The starting design is a nanobody that meets its target, a DUF2313 domain-containing protein from Eubacteriales, mainly through its CDR3 loop.

Target sequence: MQYNGMTPPFELISFEDMKKKQAEQYFVWYIDTIEQRIQNLEKYINLTGTRMVLDKTPNSLIELWDWFSNHIEVCTKDEQELMLELTMRPDWIKAHIMSDRRKLSLNTIMIAVDISAYFGEVFIKNNPNIYWGYLSKPKKLHGVNRPRLLGFAGDMSVYPYGRVEMCIWKTIETVDNMHLFNMYQVCLKMI

Starting nanobody: QVQLQESGGGLVQAGGSLRLSCAASGRTFSKYAIGWFRQAPGKEREFVATVSGDGSSTVYADFVKGRFTLSRDNAKNMVYLQMNSLKPEDTAVYYCGAIDWYFGFLDPNDYEYWGQGTQVTVSS

A model of the two together, with the target as the first chain:
């Protein structure tokens, strides 16, 4: 069963290329759709035969990850994708890119994006000084112009999709329903 | 989980050298990539250098080009940043960060654990 991720009603360009107004437009849309994303995610999980209530408690991250661990799909990069990545990346990482051609399926990515919205909402509900925002600099920032959690010590921030993606690759190495909850606790130490 | 502590900072004349250490405690230090970052007052924390968990891959920021050398001793749970030919613009608090991943990232916001930092001051 395909997961239907949300698509903005406006043209979406590469995040790295967004101007100020484009980044703001995307951010406002993202904030306005967070609750719908969580409802879509909960509904999808229940249709797979798993009873799930996404109540924004930290413990819910454990049950969510237990479910998601069985829905991770890994693909292989085709030649065009590989060549594009090699063009975009510095020389020092190219040997590793050539040695590991795995990627996440689009379906996995779309679920992970909405899990990341949920992760952010769990964090904010339980840590009131943390809030959604985005950063446009530096241009090479991981998750530049994408929604992220702000308000951490030392002007640090958390890019929730990046953290969820790390948990996916950890799960591929070793299955553990605690991966996302442990990531939540790692991020707490940054406050 | 890992705990990190930097040491080796201090005051040094331009052209001088310092060796920073990042001591780790906790389990399985070798699974963590380690990154060095620095932060001058009023500036963002910026990438200096990173080393993979097994020590086989190191990456340096362009501005340190040939002046800094990063090394790793997993038997002692230590990472060392040898800083030579220091310049006044190298003045900053230096932090080591750890991430449970094959490579260090250039973005400090991706790191999971941090030390408290060590001050490096380079005078003219």
């Amino acid at each position: 069963m395909q997961y239907n991720g949300m698509t903005p009603p406006f043209e979406l360009i590469s995040f790295e290329d967004m101007k100020k107004k484009q980044a703001e437009q995307y951010f406002v849309w993202y904030i306005d759709t967070i609750e719908q994303r969580i409802q879509n995610l909960e509904k999808y999980i229940n249709l797979t035969g798993t009873r799930m209530v996404l109540d924004k408690t930290p413990n819910s991250l454990i049950e969510l990850w237990d479910w998601f661990s069985n829905h991770i799909e890994v693909c292989t990069k085709d030649e065009q994708e590989l060549m594009l990545e090699l063009t975009m990346r510095p020389d020092w990482i190219k040997a590793h890119i050539m040695s590991d051609r795995r990627k996440l399926s689009l379906n996995t990515i779309m679920i992970a994006v909405d899990i990341s919205a949920y992760f952010g909402e769990v964090f904010i509900k339980n840590n009131p000084n943390i809030y959604w925002g985005y950063l446009s600099k530096p241009k090479k920032l991981h998750g530049v112009n994408r929604p992220r959690l702000l308000g951490f010590a030392g002007d640090m921030s958390v890019y929730p999709y990046g953290r969820v993606e790390m948990c996916i690759w950890k799960t591929i190495e070793t299955v553990d329903n605690m991966h996302l909850f442990n990531m939540y606790q790692v991020c707490l130490k940054m406050i | 989980q890992v705990q990190l502590q930097e040491s080796g900072g201090g005051l040094v004349q331009a052209g001088g050298s310092l060796r920073l250490s990042c001591a780790a405690s906790g389990r399985t230090f070798s699974k963590y990539a380690i990154g060095w970052f620095r932060q001058a007052p009023g500036k963002e924390r910026e990438f200096v250098a990173t080393v993979s968990g097994d020590g086989s891959s190191t990456v340096y920021a362009d501005f340190v080009k040939g002046r800094f050398t990063l090394s790793r001793d997993n038997a002692k749970n230590m990472v060392y940043l040898q800083m030579n030919s220091l310049k006044p613009e190298d003045t900053a608090v230096y932090y080591c960060g750890a991430i449970d991943w094959y490579f260090g990232f250039l973005d400090p916001n991706d790191y999971e654990y941090w030390g408290q930092g060590t001050q490096v001051t380079v005078s003219s």

Numbering runs sequentially along each chain, without an antibody scheme. The binder's Asp107 and Asp110 hydrogen-bond to target His142, and its Asn109 to target Ser157 and Arg163. Its Asp100 and Glu112 form salt bridges with target Lys170. Outside CDR3, binder Val59 rests on target Trp92, and the framework covers target Met156. All structures and outcomes here are computed predictions about the interface, not measurements.

The first step is W101T+F105Y. Binder Trp101 lies against target Trp169, and Phe105 against target Met166. How does this variant bind compared with the start?

Prediction: More tightly, so it becomes the baseline, the best design so far, on which steps build. Thr101 has no lasting contact, and Tyr105 only grazes target His142. The contacts do not explain the gain.

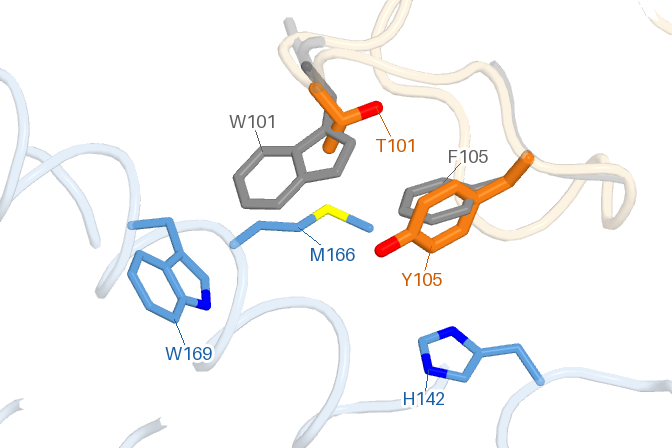
W101T+F105Y near target His142, Met166 and Trp169, with old side chains gray, new ones orange and target residues blue. The close-ups each come from a single predicted structure, whose polar contacts are dashed; the text counts only contacts that most of the models share.

Binder Asp100 pairs with target Lys170 but lies near the target's like-charged Glu173, while binder Asp107 hydrogen-bonds to the target's His142 backbone. How does D100N+D107K fare?

Prediction: Far worse, and the baseline stands. The nanobody has no reliable placement. One or both carboxylates probably help position the loop.

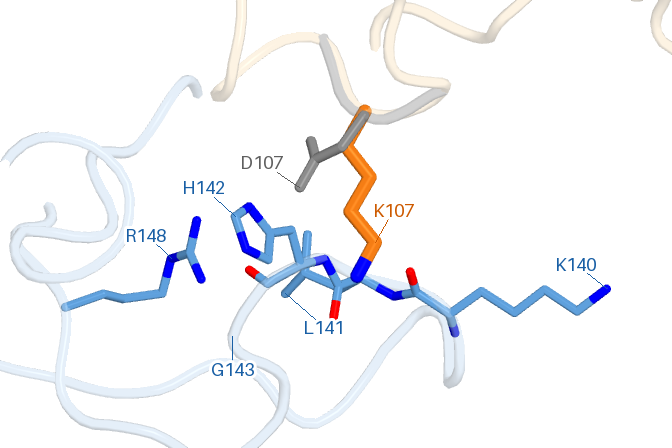
D107K overlaid on the baseline pose, near target Lys140, His142 and Arg148.

Consider Y105Q+L106A+Y113W. In the binder, Tyr105 grazes target His142, Leu106 meets target Trp92, and Tyr113 meets target Val186. Is this worth making for tighter binding?

Prediction: No, it probably binds far worse. Trp113 still reaches target Val186, but Gln105 and Ala106 hold no steady contact. Losing the ring at 105 may contribute, though the three effects cannot be separated.

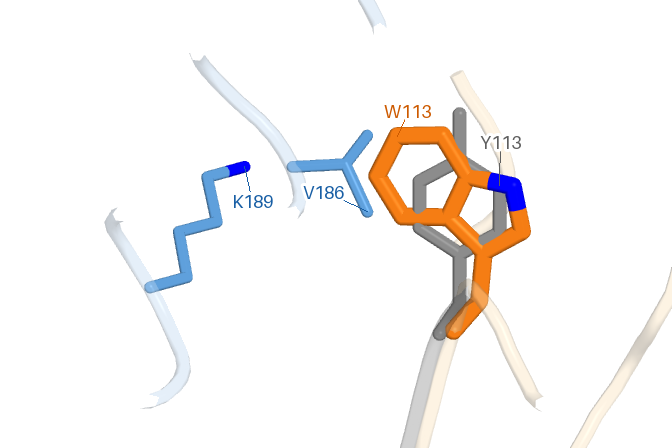
Y113W beside target Val186 and Lys189.

Binder Asn109 hydrogen-bonds to the target's Ser157 backbone, and Glu112 pairs with target Lys170. Plainly, does N109Y+E112I help or harm?

Prediction: It harms greatly, leaving no convincing bound arrangement. Isoleucine cannot form a salt bridge, and tyrosine may be too bulky for the asparagine's place.

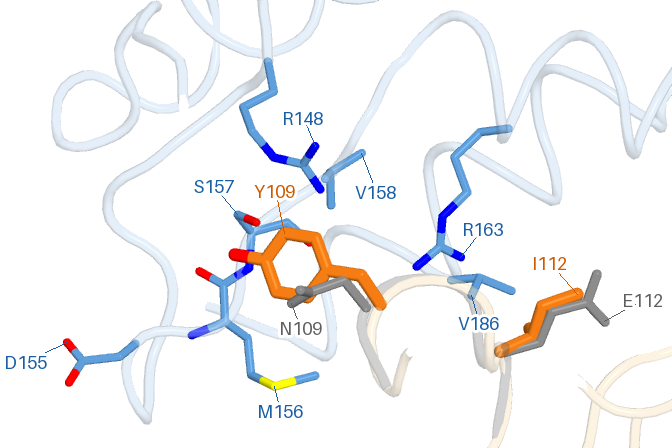
N109Y+E112I overlaid on the baseline pose, near target Ser157, Arg163 and Val186.

G104Q+L106Y changes two binder residues at target Trp92: Gly104 brushes it and Leu106 leans on it. How does the variant bind relative to the baseline?

Prediction: More tightly, and both substitutions carry forward. Gln104 now meets target His142, Tyr106 lies along target Lys140, and Tyr105 takes over from binder Phe103 at target Trp92. Fuller coverage around His142 may account for the gain.

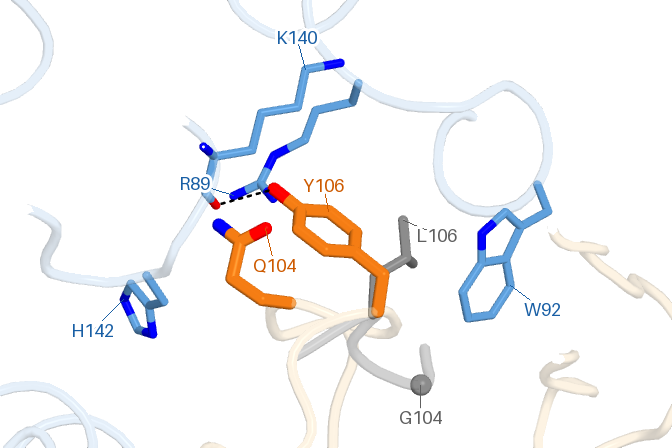
G104Q+L106Y with target Arg89, Trp92, Lys140 and His142.

Binder Ser52 touches target Trp92, Tyr102 covers target Ile93 and His96, and Asp107 holds target His142. How does S52E+Y102F+D107N fare?

Prediction: Much worse, with no dependable pose. Asparagine keeps aspartate's shape but lacks its charge, which may matter here, although either other substitution could be responsible.

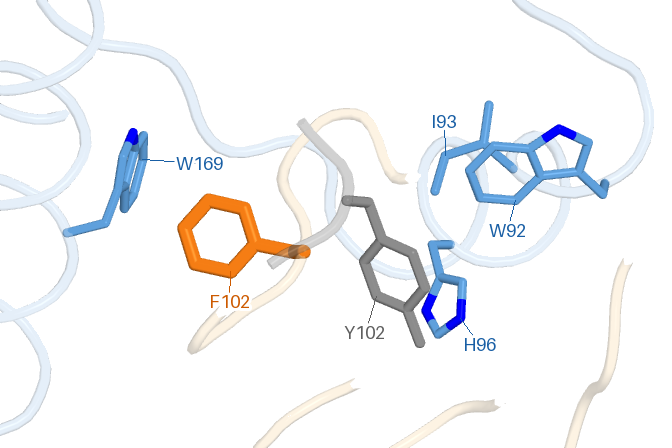
Y102F among target Trp92, Ile93, His96 and Trp169.

Binder Tyr32, in CDR1, just reaches target Lys170, while Asn109 hydrogen-bonds to both backbone and side chain of target Ser157. Is Y32W+N109I worth synthesizing for a tighter grip?

Prediction: No, expect far weaker binding. The complex takes no trustworthy shape. Isoleucine's side chain cannot hydrogen-bond, a plausible cause, but the larger ring at 32 may also matter.

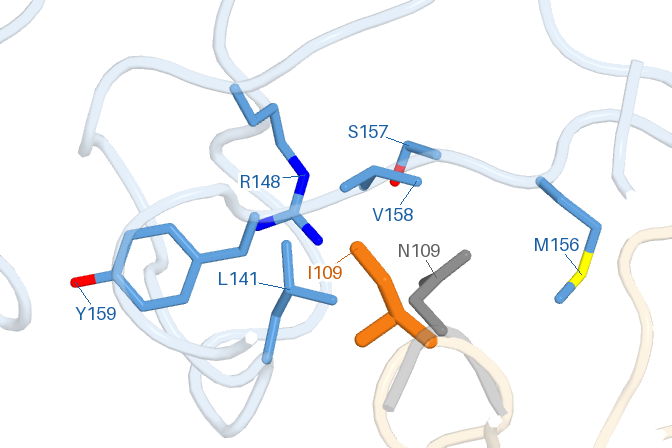
N109I overlaid on the baseline pose, near target Leu141, Arg148 and Ser157.

Take F103Y+D107N. Binder Phe103 sits against the target's helical Glu165 and Met166, and Asp107 bonds to target His142. Does the pair help or harm?

Prediction: It harms severely. Tyr103 merely skims target Glu165 and Asn107 target Leu141, while binder Tyr106 and Asp110 also lose packing. D107N features in a second large loss, suggesting that the charge matters.

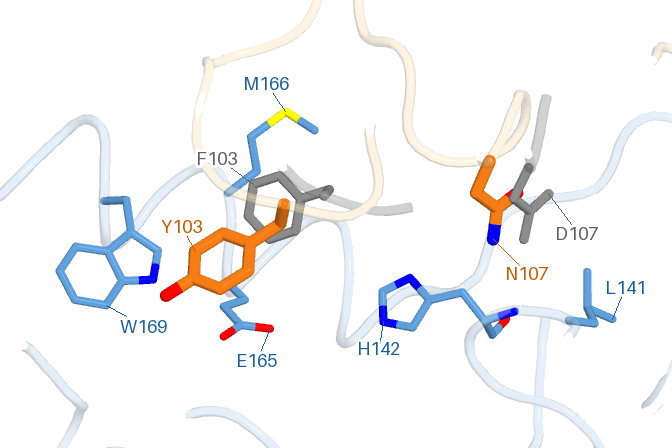
F103Y+D107N with target Leu141, His142, Glu165 and Met166.

In the binder, Val59 rests on target Trp92, Tyr102 covers target Ile93 and His96, and Glu112 pairs with target Lys170. How does V59I+Y102W+E112S bind compared with the baseline?

Prediction: Far more weakly, with no credible docking. Serine cannot keep the salt bridge, a likely cause, though added bulk at 59 or 102 could contribute.

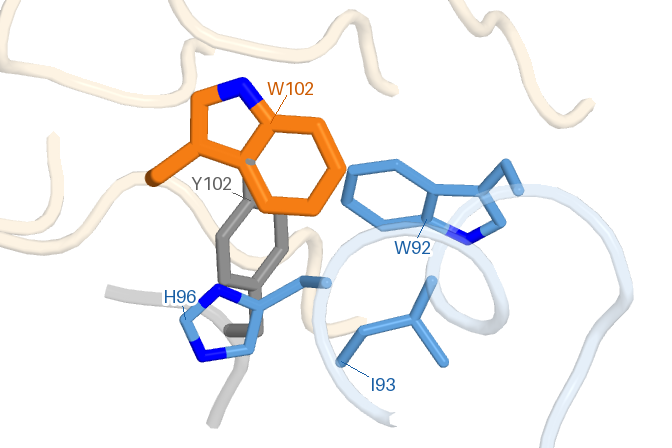
Y102W overlaid on the baseline pose, near target Trp92, Ile93 and His96.

Binder Ser57, in CDR2, touches target Trp92, and Asp107 grips the target's His142 backbone. How does S57T+D107Y fare?

Prediction: Far worse. Tyr107 spreads over target Lys140, Leu141 and His142 without the hydrogen bond, and Thr57 loses contact. The nanobody shifts, and its Gln104, Tyr106 and Asn109 lose packing. The ring apparently gains surface at its neighbours' expense.

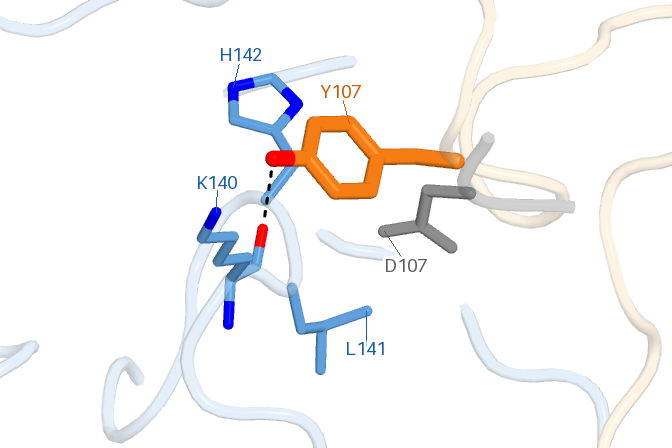
D107Y beside target Lys140, Leu141 and His142.

Binder Lys31 forms a salt bridge with target Glu173, and Asn109 bonds to target Ser157. Is K31E+N109V worth making for stronger binding?

Prediction: No, it likely binds far worse, having no clear binding position. Glutamate would face another negative charge, and valine offers no side-chain hydrogen bond; either could explain the loss.

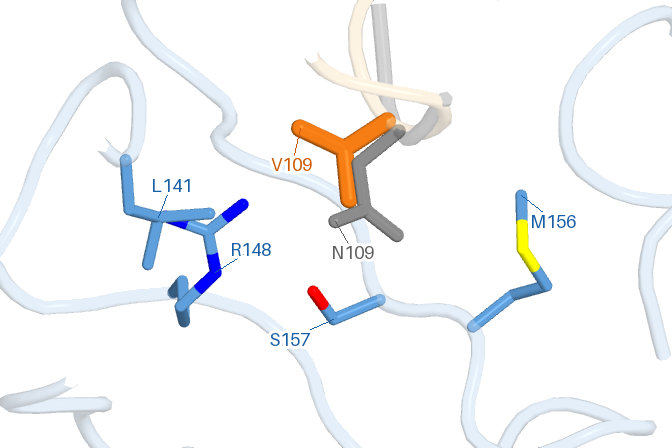
N109V overlaid on the baseline pose, near target Leu141, Arg148, Met156 and Ser157.

Binder Phe103 lies on target Glu165 and Met166, while binder Glu112 bridges to target Lys170. Does F103E+E112H help or harm?

Prediction: It harms badly, and the pose becomes uncertain. Target Glu165 may repel the new glutamate, and mostly neutral histidine is probably a poor partner for lysine.

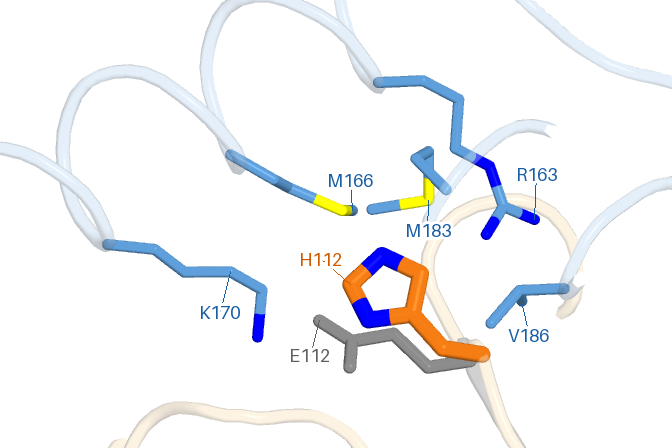
E112H overlaid on the baseline pose, near target Arg163, Met166 and Lys170.

Binder Tyr106 lies along target Lys140, and Glu112 pairs with target Lys170. How does Y106F+E112Y bind relative to the baseline?

Prediction: Far more weakly, with no settled arrangement. Position 106 loses only a hydroxyl, so the missing charge at 112 is again the likelier cause.

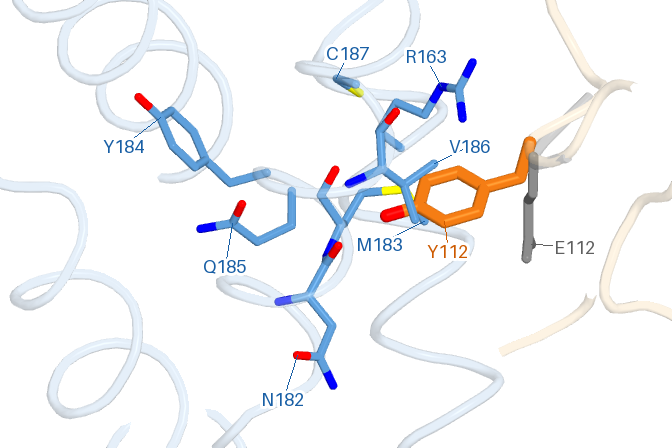
E112Y overlaid on the baseline pose, near target Arg163, Met183 and Val186.

Binder Tyr105 covers target Pro90 and Trp92, while its neighbour Tyr106 meets target Lys140. How does Y105F+Y106E fare?

Prediction: About equally, so the baseline stays. Phe105 keeps target Trp92, and Glu106 has no regular partner. Neither the hydroxyl at 105 nor the ring at 106 seems essential.

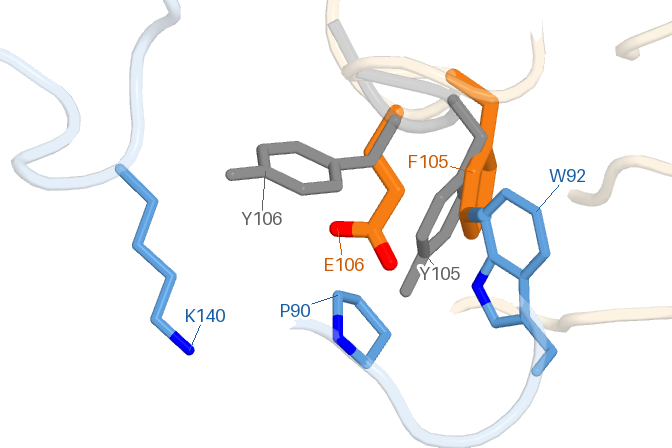
Y105F+Y106E with target Pro90, Trp92 and Lys140.

In the binder, Tyr102 covers target Ile93 and His96, Tyr106 meets target Lys140, and Asn109 bonds to target Ser157. Is Y102R+Y106L+N109S worth synthesizing for tighter binding?

Prediction: Yes, probably, and all three enter the baseline. Arg102 lies on target His96 and Trp169, despite nearing the target's own Arg102. Leu106 returns to target Trp92, and Ser109 keeps the bond to the target's Ser157 backbone, suggesting that a small polar residue suffices. The nanobody shifts: Ser57 bonds to the target's Trp92 backbone and Phe103 reaches target Trp169, perhaps outweighing lost contacts that include binder Asp107's hydrogen bond.

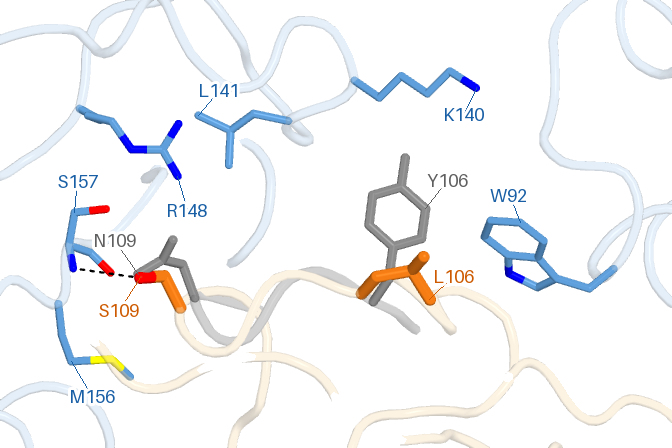
Y106L+N109S with target Trp92, Lys140, Met156 and Ser157.

Binder Arg102 rests on target His96 and Trp169, and Tyr105 now meets target His142. Does R102T+Y105P help or harm?

Prediction: It harms greatly, leaving no believable complex. Threonine may be too short to span those contacts, while proline removes the aromatic ring and could distort CDR3.

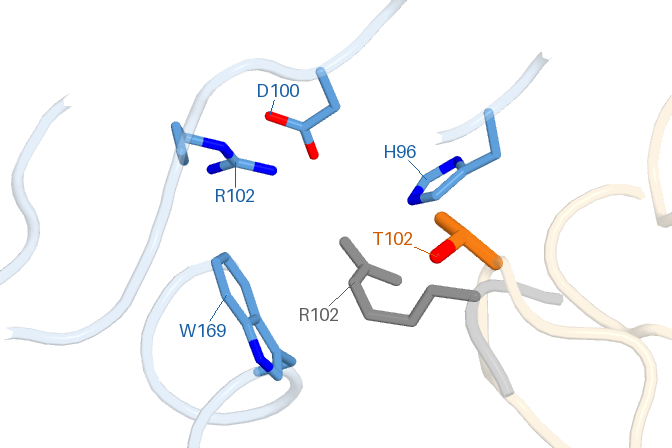
R102T overlaid on the baseline pose, near the target's His96, Asp100, Arg102 and Trp169.

Binder Val59 and Leu106 both lean on target Trp92. How does V59A+L106D bind compared with the baseline?

Prediction: More tightly, and both are kept. Neither new residue touches the target steadily, but the nanobody moves. Its Ala33 reaches target Trp92, Tyr32 hydrogen-bonds to target Lys170, and Gln39 to the target's Gly154 backbone. Binder Glu44 also leaves the target's like-charged Asp155. The gain probably comes from this reseating.

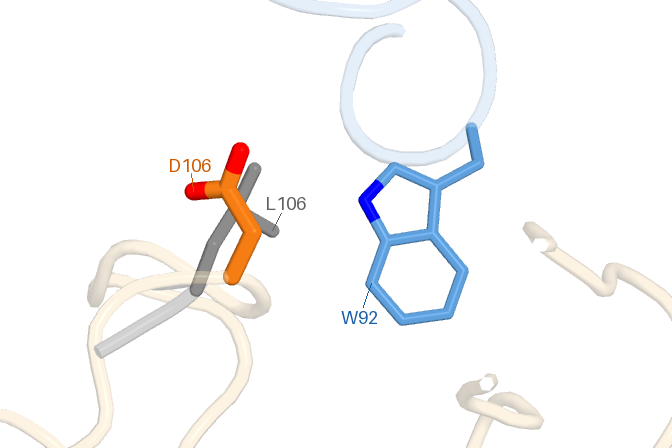
L106D beside target Trp92.

This design is the best overall, predicted to bind far better than the start. It carries V59A+W101T+Y102R+G104Q+F105Y+L106D+N109S.

Final nanobody: QVQLQESGGGLVQAGGSLRLSCAASGRTFSKYAIGWFRQAPGKEREFVATVSGDGSSTAYADFVKGRFTLSRDNAKNMVYLQMNSLKPEDTAVYYCGAIDTRFQYDDPSDYEYWGQGTQVTVSS

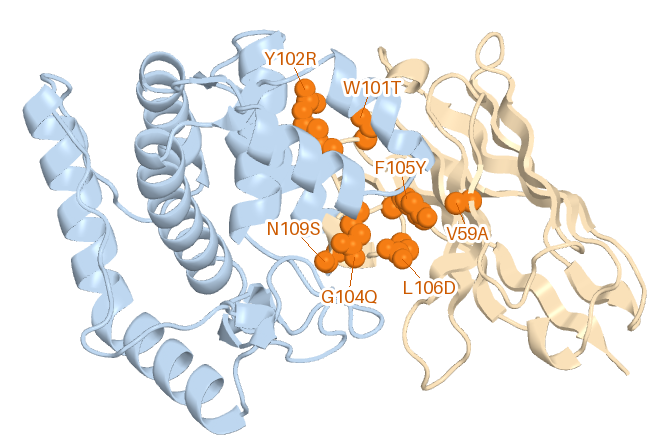
The final complex, target pale blue and binder pale orange, with side chains that differ from the start as orange spheres.

What does this target want from a binder? The predictions favor a polar core in CDR3: aspartates at 107 and 110 facing target His142, serine or asparagine at 109 for target Ser157, and glutamate at 112 for target Lys170. Around it, they favor phenylalanine at 103 against target Met166, an aromatic ring at 105 by target Trp92, and glutamine at 104 toward target Lys140. Arginine suits 102, where it finally pairs with the target's Asp100. Small binder residues at 33, 50, 52 and 57 surround target Trp92, while the framework covers target Met156. Position 106 accepts varied chemistry, and 59 and 101 need no bulk.

The predictions disfavor removing the negative charge at 107 or 112, bulky or nonpolar residues at 109, losing the ring at 105, and new acids facing target Glu165 or Glu173. Because every step combines substitutions, each of these preferences remains an inference.